User: What is the target, and where does the binder sit on it?

Expert: It is a winged helix-turn-helix transcriptional regulator from the Bacteroidota/Chlorobiota group, possibly just one domain of it. The site is mostly helical, combining a stretch near the start of the chain with another near its end.

User: The target sequence is: MRIFAKTDVEMDNVELNAKKLEQLASRLKAIAHPVRIAIIEMLSNDSRLSVTEIYQLLDIEQAAASHHLNIMKNKGILESRREGKKIFYSLQNESLSEIIQCVNKCKD

The starting design, a 74-residue minibinder, is: MSEREAVRELARIVAESPYFSRELREAGRFLARRYSRRSRSGFSRRERRLARRFIRFLGRFDPAAREILERLFQ

A model of the two together, with the target as the first chain:
Amino acid sequence: MRIFAKTDVEMDNVELNAKKLEQLASRLKAIAHPVRIAIIEMLSNDSRLSVTEIYQLLDIEQAAASHHLNIMKNKGILESRREGKKIFYSLQNESLSEIIQCVNKCKD
Amino acid sequence: MSEREAVRELARIVAESPYFSRELREAGRFLARRYSRRSRSGFSRRERRLARRFIRFLGRFDPAAREILERLFQ
Repeated sequence: MRIFAKTDVEMDNVELNAKKLEQLASRLKAIAHPVRIAIIEMLSNDSRLSVTEIYQLLDIEQAAASHHLNIMKNKGILESRREGKKIFYSLQNESLSEIIQCVNKCKD
Repeated sequence: MSEREAVRELARIVAESPYFSRELREAGRFLARRYSRRSRSGFSRRERRLARRFIRFLGRFDPAAREILERLFQ
């Protein structure tokens, strides 16, 4: 039995907790962008939209929309699914829509 | 980074984002300041209420982090 086993486990847990909080901060930063907030709002209520629908609704270039969508997918905010020739995006978790709605409604 | 530094970063992001309510941004500013000092005083009843609001919103966003945040603000 190693004398340092308890200390090693405690240090590993602290580092793991800090990394989880860093990931939360990174995901929160990814949401705190006007285009990405608009995407979340468009995908609320269990909506699914293609890349074409998203960039047309936002009135931005396809490459710009794809850039935001890729960031949000890589951060676990969105998920994608191919259906036929099109790729559709939706919220990874329904609670993401609730957080945005609650923030807007909790203006005071 | 450390847990304390990560909490400060979360609080700062909330405090500086115009997309959150004024109340939530105020909680973020308070917590960022609280964790930037070498204070060891406990949280008052009001401060715990602010922290719980902060945790409730962030915990809905990332349920895995909820337990960690609740422990840090006990």

How are swaps in this binder judged?

Expert: Each design is built on the current lead and compared with it. All structures and binding outcomes are computational estimates, and none has been measured.

User: What happens with leucine 10 to methionine?

Expert: The modelled interface improves, and this design becomes the current lead. In the binder's first helix, Leu10 rests against the target's Leu21, Leu24 and Ala25. Met10 keeps those contacts and also reaches the target's Leu28. Its longer, flexible side chain probably covers this hydrophobic patch more fully, although the binder's Ile13 and Phe20 each lose some contact.

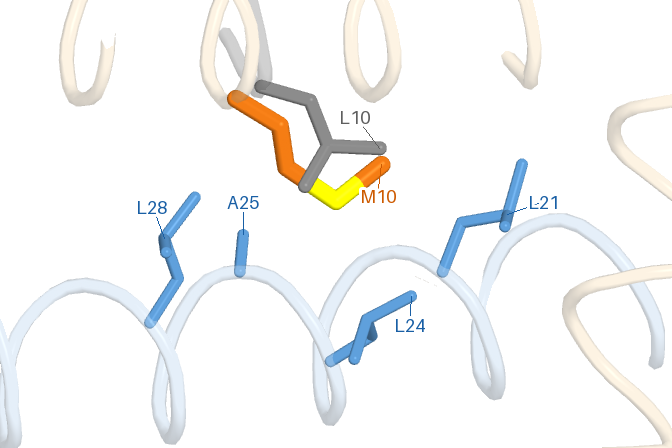
Leucine 10 to methionine beside the target's Leu21, Leu24, Ala25 and Leu28, with the old side chain gray, the new one orange and target residues blue. Here and below, any dashes link polar atoms that lie close in one sampled model; the text counts only contacts that most of the models share.

User: And the binder's leucine 24 to methionine?

Expert: Predicted binding is weaker, so leucine stays. This residue in the second helix only grazes the target's Cys102, and methionine finds no lasting partner. The binder's Tyr19 also loses its backbone hydrogen bond to the target's Asn104, suggesting an indirect effect on the neighboring loop.

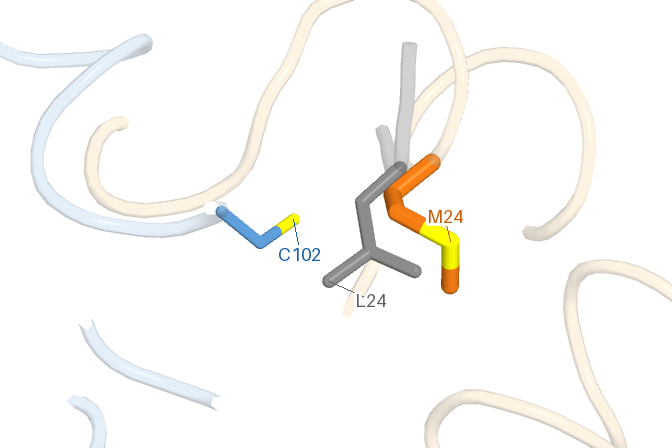
Leucine 24 to methionine, with the target's Cys102.

User: What about tyrosine 19 to glutamate?

Expert: The modelled interface holds about level, and the current lead stands. Tyr19, in the loop after the first helix, lies against the target's Ala32, His33 and Pro34. Glu19 trades Ala32 for the target's Ile37 and loses the backbone bond to Asn104. The aromatic ring appears dispensable here.

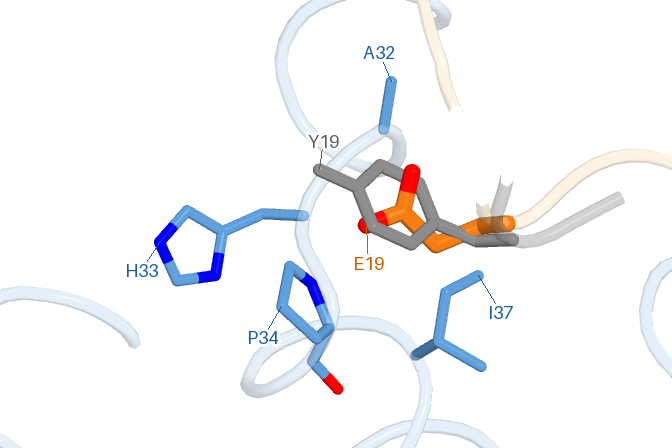
Tyrosine 19 to glutamate, with the target's Ala32, His33, Pro34 and Ile37.

User: How does phenylalanine 61 to leucine fare?

Expert: Predicted binding is stronger, and Leu61 is carried forward. Phe61, in the third helix, nestles among the target's Leu24, Leu28, Ile31, Leu96 and Ile99. Leucine gives up Leu96 but keeps the rest, and its backbone forms a hydrogen bond to the target's Arg27. A smaller hydrophobic side chain may let the helix settle more comfortably.

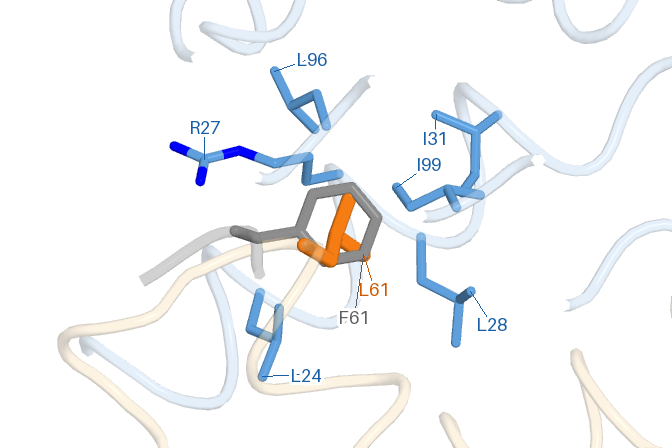
Phenylalanine 61 to leucine, with the target's Leu24, Arg27, Leu28, Ile31, Leu96 and Ile99.

User: And leucine 61 to lysine?

Expert: The modelled interface deteriorates sharply, so Leu61 remains. The prediction gives no reliable arrangement of the complex, leaving no new contacts to read. The likely problem is a positive charge placed among the target's leucines and isoleucines, close to its positively charged Arg27.

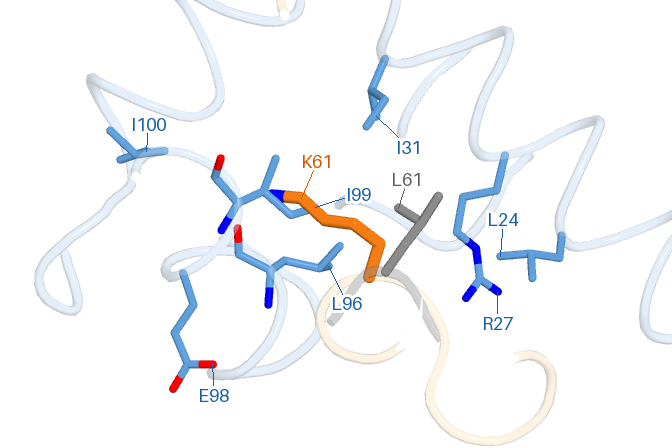
Leucine 61 to lysine, laid onto the earlier design's pose, with the target's Leu24, Arg27, Ile31, Leu96, Glu98, Ile99 and Ile100.

User: What about methionine 1 to tyrosine together with leucine 69 to tryptophan?

Expert: Predicted binding is much weaker, and neither swap is kept. At the binder's tip, Tyr1 still touches the target's Glu22 but lacks the backbone hydrogen bond Met1 makes to it. In the fourth helix, Trp69 adds the target's Leu24 to the existing Leu21 contact. Meanwhile, the binder's Glu3 loses its packing against the target's Asn17 and Ala18. The bulky rings may displace this end of the binder, but their effects cannot be separated.

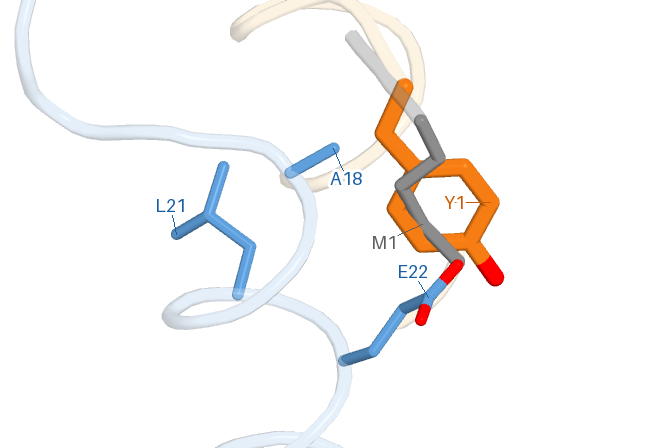
Methionine 1 to tyrosine, with the target's Ala18, Leu21 and Glu22.

User: What does tyrosine 19 to leucine do?

Expert: It improves the modelled interface and joins the current lead. Like tyrosine, Leu19 touches the target's Ala32, His33 and Pro34 and makes the backbone hydrogen bond to Asn104. Elsewhere, the binder's Phe20 slips off the target's Ile31. These contacts do not explain the gain.

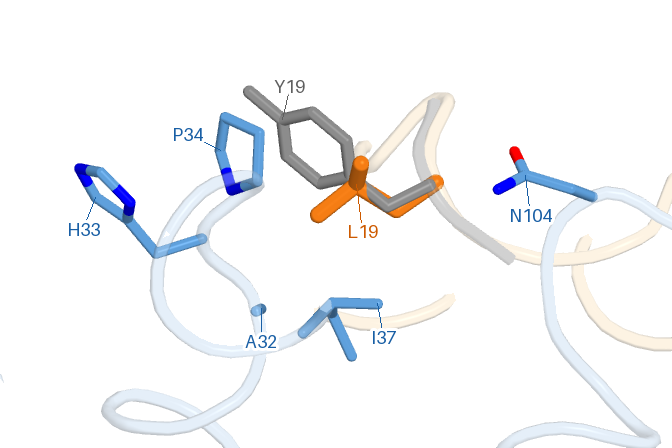
Tyrosine 19 to leucine, with the target's Ala32, His33, Pro34, Ile37 and Asn104.

User: And serine 17 to leucine?

Expert: Predicted binding weakens, so the swap is dropped. Ser17, in the same loop, just brushes the target's Ala32. Leucine packs against it, and the binder's Leu19 picks up the target's Ile37 and Val103. The added contact leaves the decline unexplained, though a large side chain might strain the loop.

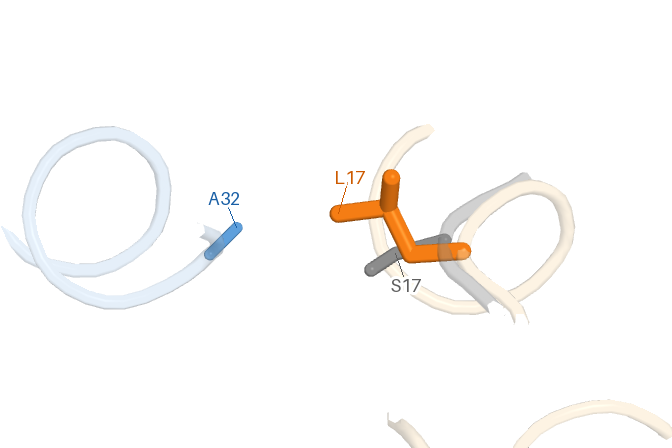
Serine 17 to leucine, with the target's Ala32.

User: How about isoleucine 68 to leucine?

Expert: Predicted binding is essentially unchanged, and Ile68 stays. From the fourth helix, it meets the target's Asn17, Lys20 and Leu21. Leucine loses Lys20, while the binder's Leu69 shifts from the target's Leu21 to Leu24 and the binder's Leu72 moves onto Leu21. The helix seems to redistribute its packing without net benefit.

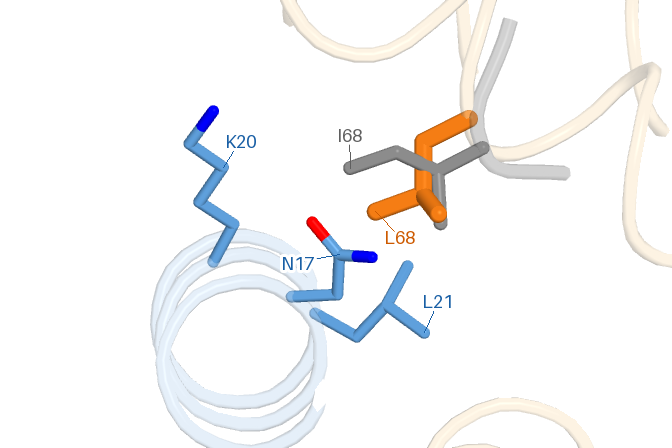
Isoleucine 68 to leucine, with the target's Asn17, Lys20 and Leu21.

User: What comes of leucine 19 to glutamine with leucine 72 to tryptophan?

Expert: The modelled interface is about as good as before, and the current lead is retained. Gln19 exchanges the target's Ala32 for Ile37, keeping His33, Pro34 and the backbone bond to Asn104. In the fourth helix, Trp72 only skims the target's Leu21, as leucine does. Both positions appear tolerant, although opposing effects could cancel.

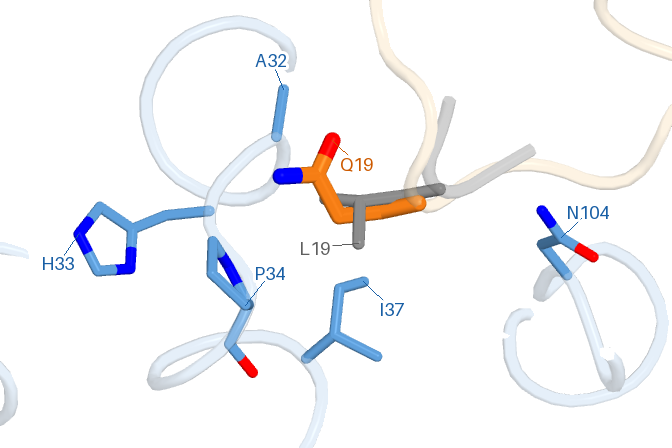
Leucine 19 to glutamine, with the target's Ala32, His33, Pro34, Ile37 and Asn104.

User: And arginine 22 to glutamine with phenylalanine 57 to valine?

Expert: Together they weaken predicted binding, and both are set aside. Position 22, in the second helix, has no consistent target contact with either side chain. Phe57, in the third helix, spans the target's Leu28, Ile99 and Cys102. The shorter valine misses Leu28, which the binder's Leu58 picks up. Lost hydrophobic bulk is a plausible cause, but neither swap is tested alone.

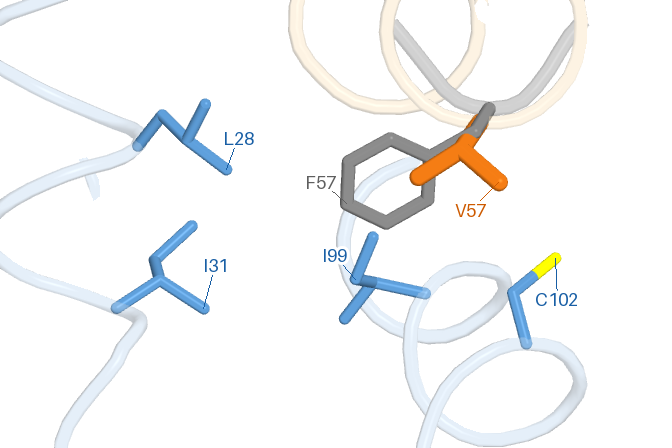
Phenylalanine 57 to valine, with the target's Leu28, Ile31, Ile99 and Cys102.

User: What about leucine 61 to phenylalanine with aspartate 62 to serine?

Expert: The modelled interface deteriorates, leaving the current lead in place. Phe61 has the same hydrophobic partners as leucine but lacks the backbone bond to the target's Arg27. In the following loop, Asp62 lightly touches the target's Leu24 and Arg27, while serine holds no steady contact. The salt bridge from the binder's Glu9 to the target's Lys29 also disappears. This agrees with the earlier preference for Leu61, though serine may contribute.

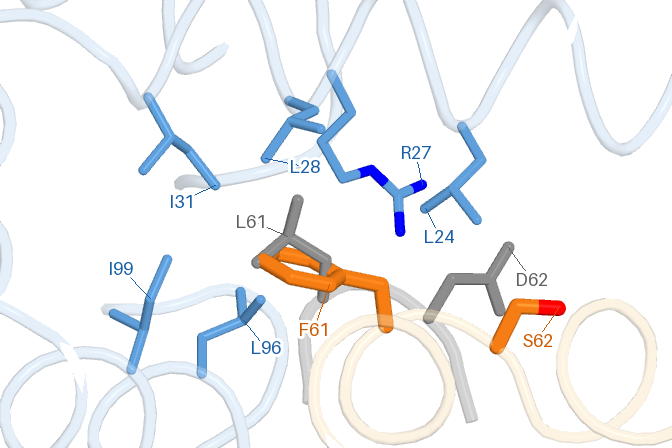
Leucine 61 to phenylalanine and aspartate 62 to serine, with the target's Leu24, Arg27, Leu28, Ile31, Leu96 and Ile99.

User: How does serine 21 to isoleucine turn out?

Expert: Predicted binding is far weaker, so serine is kept. This loop residue makes a backbone-to-backbone hydrogen bond with the target's Cys102, and with isoleucine the binder has no dependable modelled placement. A bulky, branched side chain may obstruct that close approach or distort the turn into the second helix.

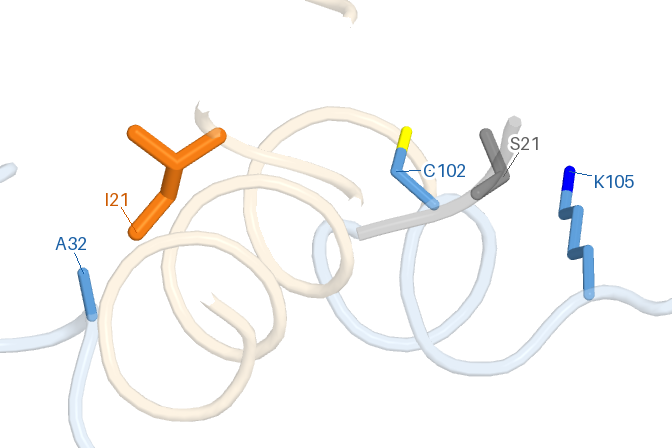
Serine 21 to isoleucine, laid onto the earlier design's pose, with the target's Ala32, Cys102 and Lys105.

User: And glutamate 9 to leucine with methionine 10 to tryptophan?

Expert: The modelled interface deteriorates severely, and the pair is discarded. How this variant would dock is uncertain. Leucine cannot make Glu9's salt bridge to the target's Lys29, and a rigid tryptophan may not fit where Met10 lies along the target's Leu24, Ala25 and Leu28. Either change to the first helix, or both, could be responsible.

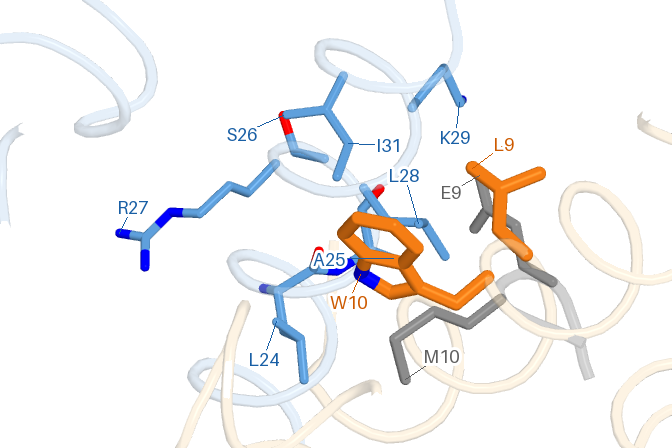
Methionine 10 to tryptophan and glutamate 9 to leucine, laid onto the earlier design's pose, with the target's Leu24, Ala25, Ser26, Arg27, Leu28, Lys29 and Ile31.

User: What about phenylalanine 20 to leucine with arginine 60 to lysine?

Expert: Predicted binding hardly moves, and the current lead stays. Phe20, in the loop, sits against the target's Ala32 and Val103, whereas leucine only brushes Cys102, Val103 and Asn104. In the third helix, Lys60 preserves arginine's backbone bond to the target's Ser95 and its contact with Glu98, but loses the salt bridge to Glu98. Neither the ring nor that bridge seems essential in this combination.

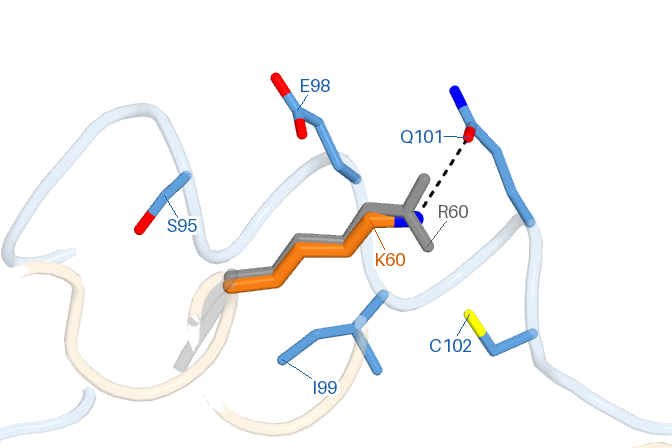
Arginine 60 to lysine, with the target's Ser95, Glu98, Ile99, Gln101 and Cys102.

User: And phenylalanine 20 to tyrosine?

Expert: Predicted binding is much weaker, so Phe20 remains. Tyrosine keeps the contacts with the target's Ala32 and Val103 and adds a hydrogen bond to the backbone of its Leu28. The contacts alone do not account for the drop. Burying a hydroxyl in this snug, nonpolar spot may cost more than the bond repays.

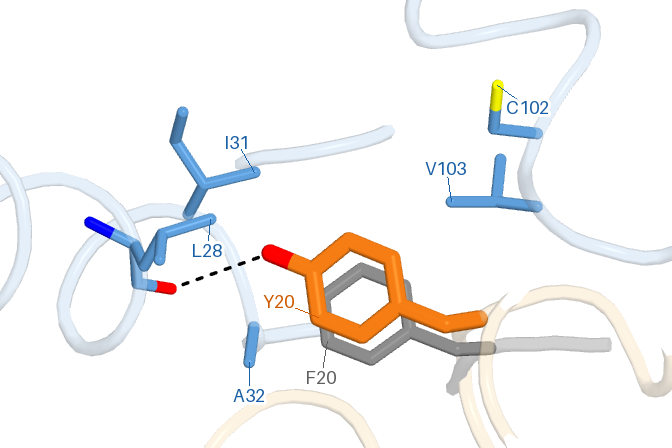
Phenylalanine 20 to tyrosine, with the target's Leu28, Ile31, Ala32, Cys102 and Val103.

User: What about phenylalanine 20 to isoleucine?

Expert: The modelled interface deteriorates markedly, and phenylalanine again stays. Ile20 loses the packing against the target's Ala32 and Val103 and merely grazes Cys102 and Asn104. Leucine also loses that packing, yet is tolerated alongside Lys60, so isoleucine's branching next to the backbone may be what suits this loop poorly.

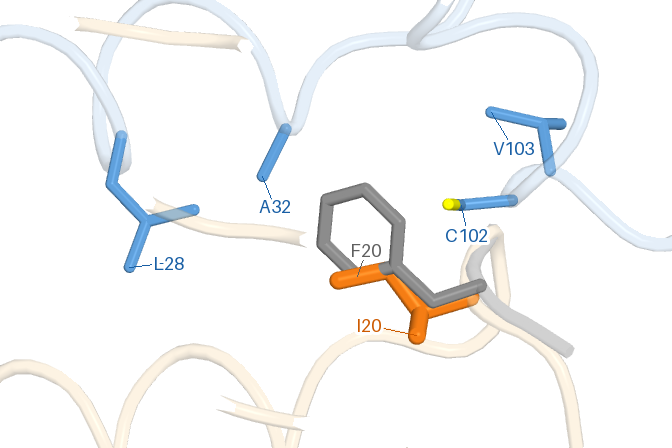
Phenylalanine 20 to isoleucine, with the target's Leu28, Ala32, Cys102 and Val103.

User: And alanine 6 to leucine with serine 17 to threonine?

Expert: Predicted binding is stronger, and both swaps enter the current lead. In the first helix, Ala6 touches only the target's Leu21, while Leu6 also reaches Ala18 and Glu22. Thr17 firms up serine's faint contact with the target's Ala32, with less bulk than leucine. The binder's Leu61 and Asp62 also close onto the target's Arg27, although its Met1, Glu3 and Leu19 each lose some packing. Filling small gaps probably helps, but neither swap can take the credit alone.

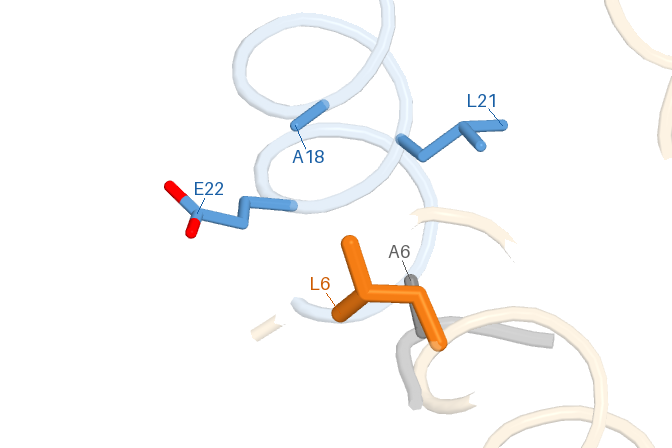
Alanine 6 to leucine, with the target's Ala18, Leu21 and Glu22.

User: Which design is best overall?

Expert: That one, which differs from the start at Leu6, Met10, Thr17, Leu19 and Leu61. Its interface is confidently modelled, and its predicted binding is much stronger than the starting design's.

Its sequence is: MSERELVREMARIVAETPLFSRELREAGRFLARRYSRRSRSGFSRRERRLARRFIRFLGRLDPAAREILERLFQ

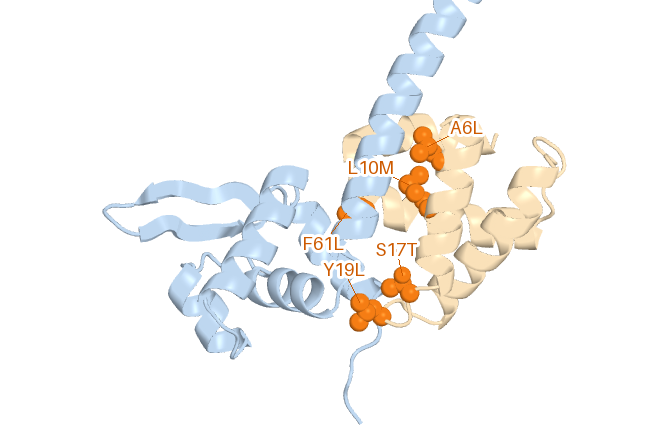
The final complex, with the target pale blue, the binder pale orange and side chains that differ from the start shown as orange spheres.

User: What does this target want from a binder?

Expert: The predictions favor well-fitted hydrophobic side chains over the target's Leu21, Leu24, Leu28, Ile31 and Ile99. On the binder, that means flexible methionine at 10 and leucine at 61, supported by Leu6 and Phe57, for which the evidence comes from paired swaps. Position 68 accepts isoleucine or leucine.

In the binder's loop, they favor Phe20 against the target's Ala32 and Val103, a small residue at 17, and serine at 21. Position 19 is permissive, with leucine preferred to tyrosine. Backbone hydrogen bonds tie this loop to the target's Cys102 and Asn104. Around the hydrophobic center, the binder's Glu9, Arg60 and Asp62 pair with the target's Lys29, Glu98 and Arg27, though no design isolates their value.

The predictions argue against lysine at binder position 61, tyrosine or isoleucine at 20, isoleucine at 21, leucine at 17 and methionine at 24. They also disfavor Tyr1 with Trp69, and Leu9 with Trp10. Overall they favor side chains that match the available space, since added bulk or contact alone does not reliably strengthen predicted binding.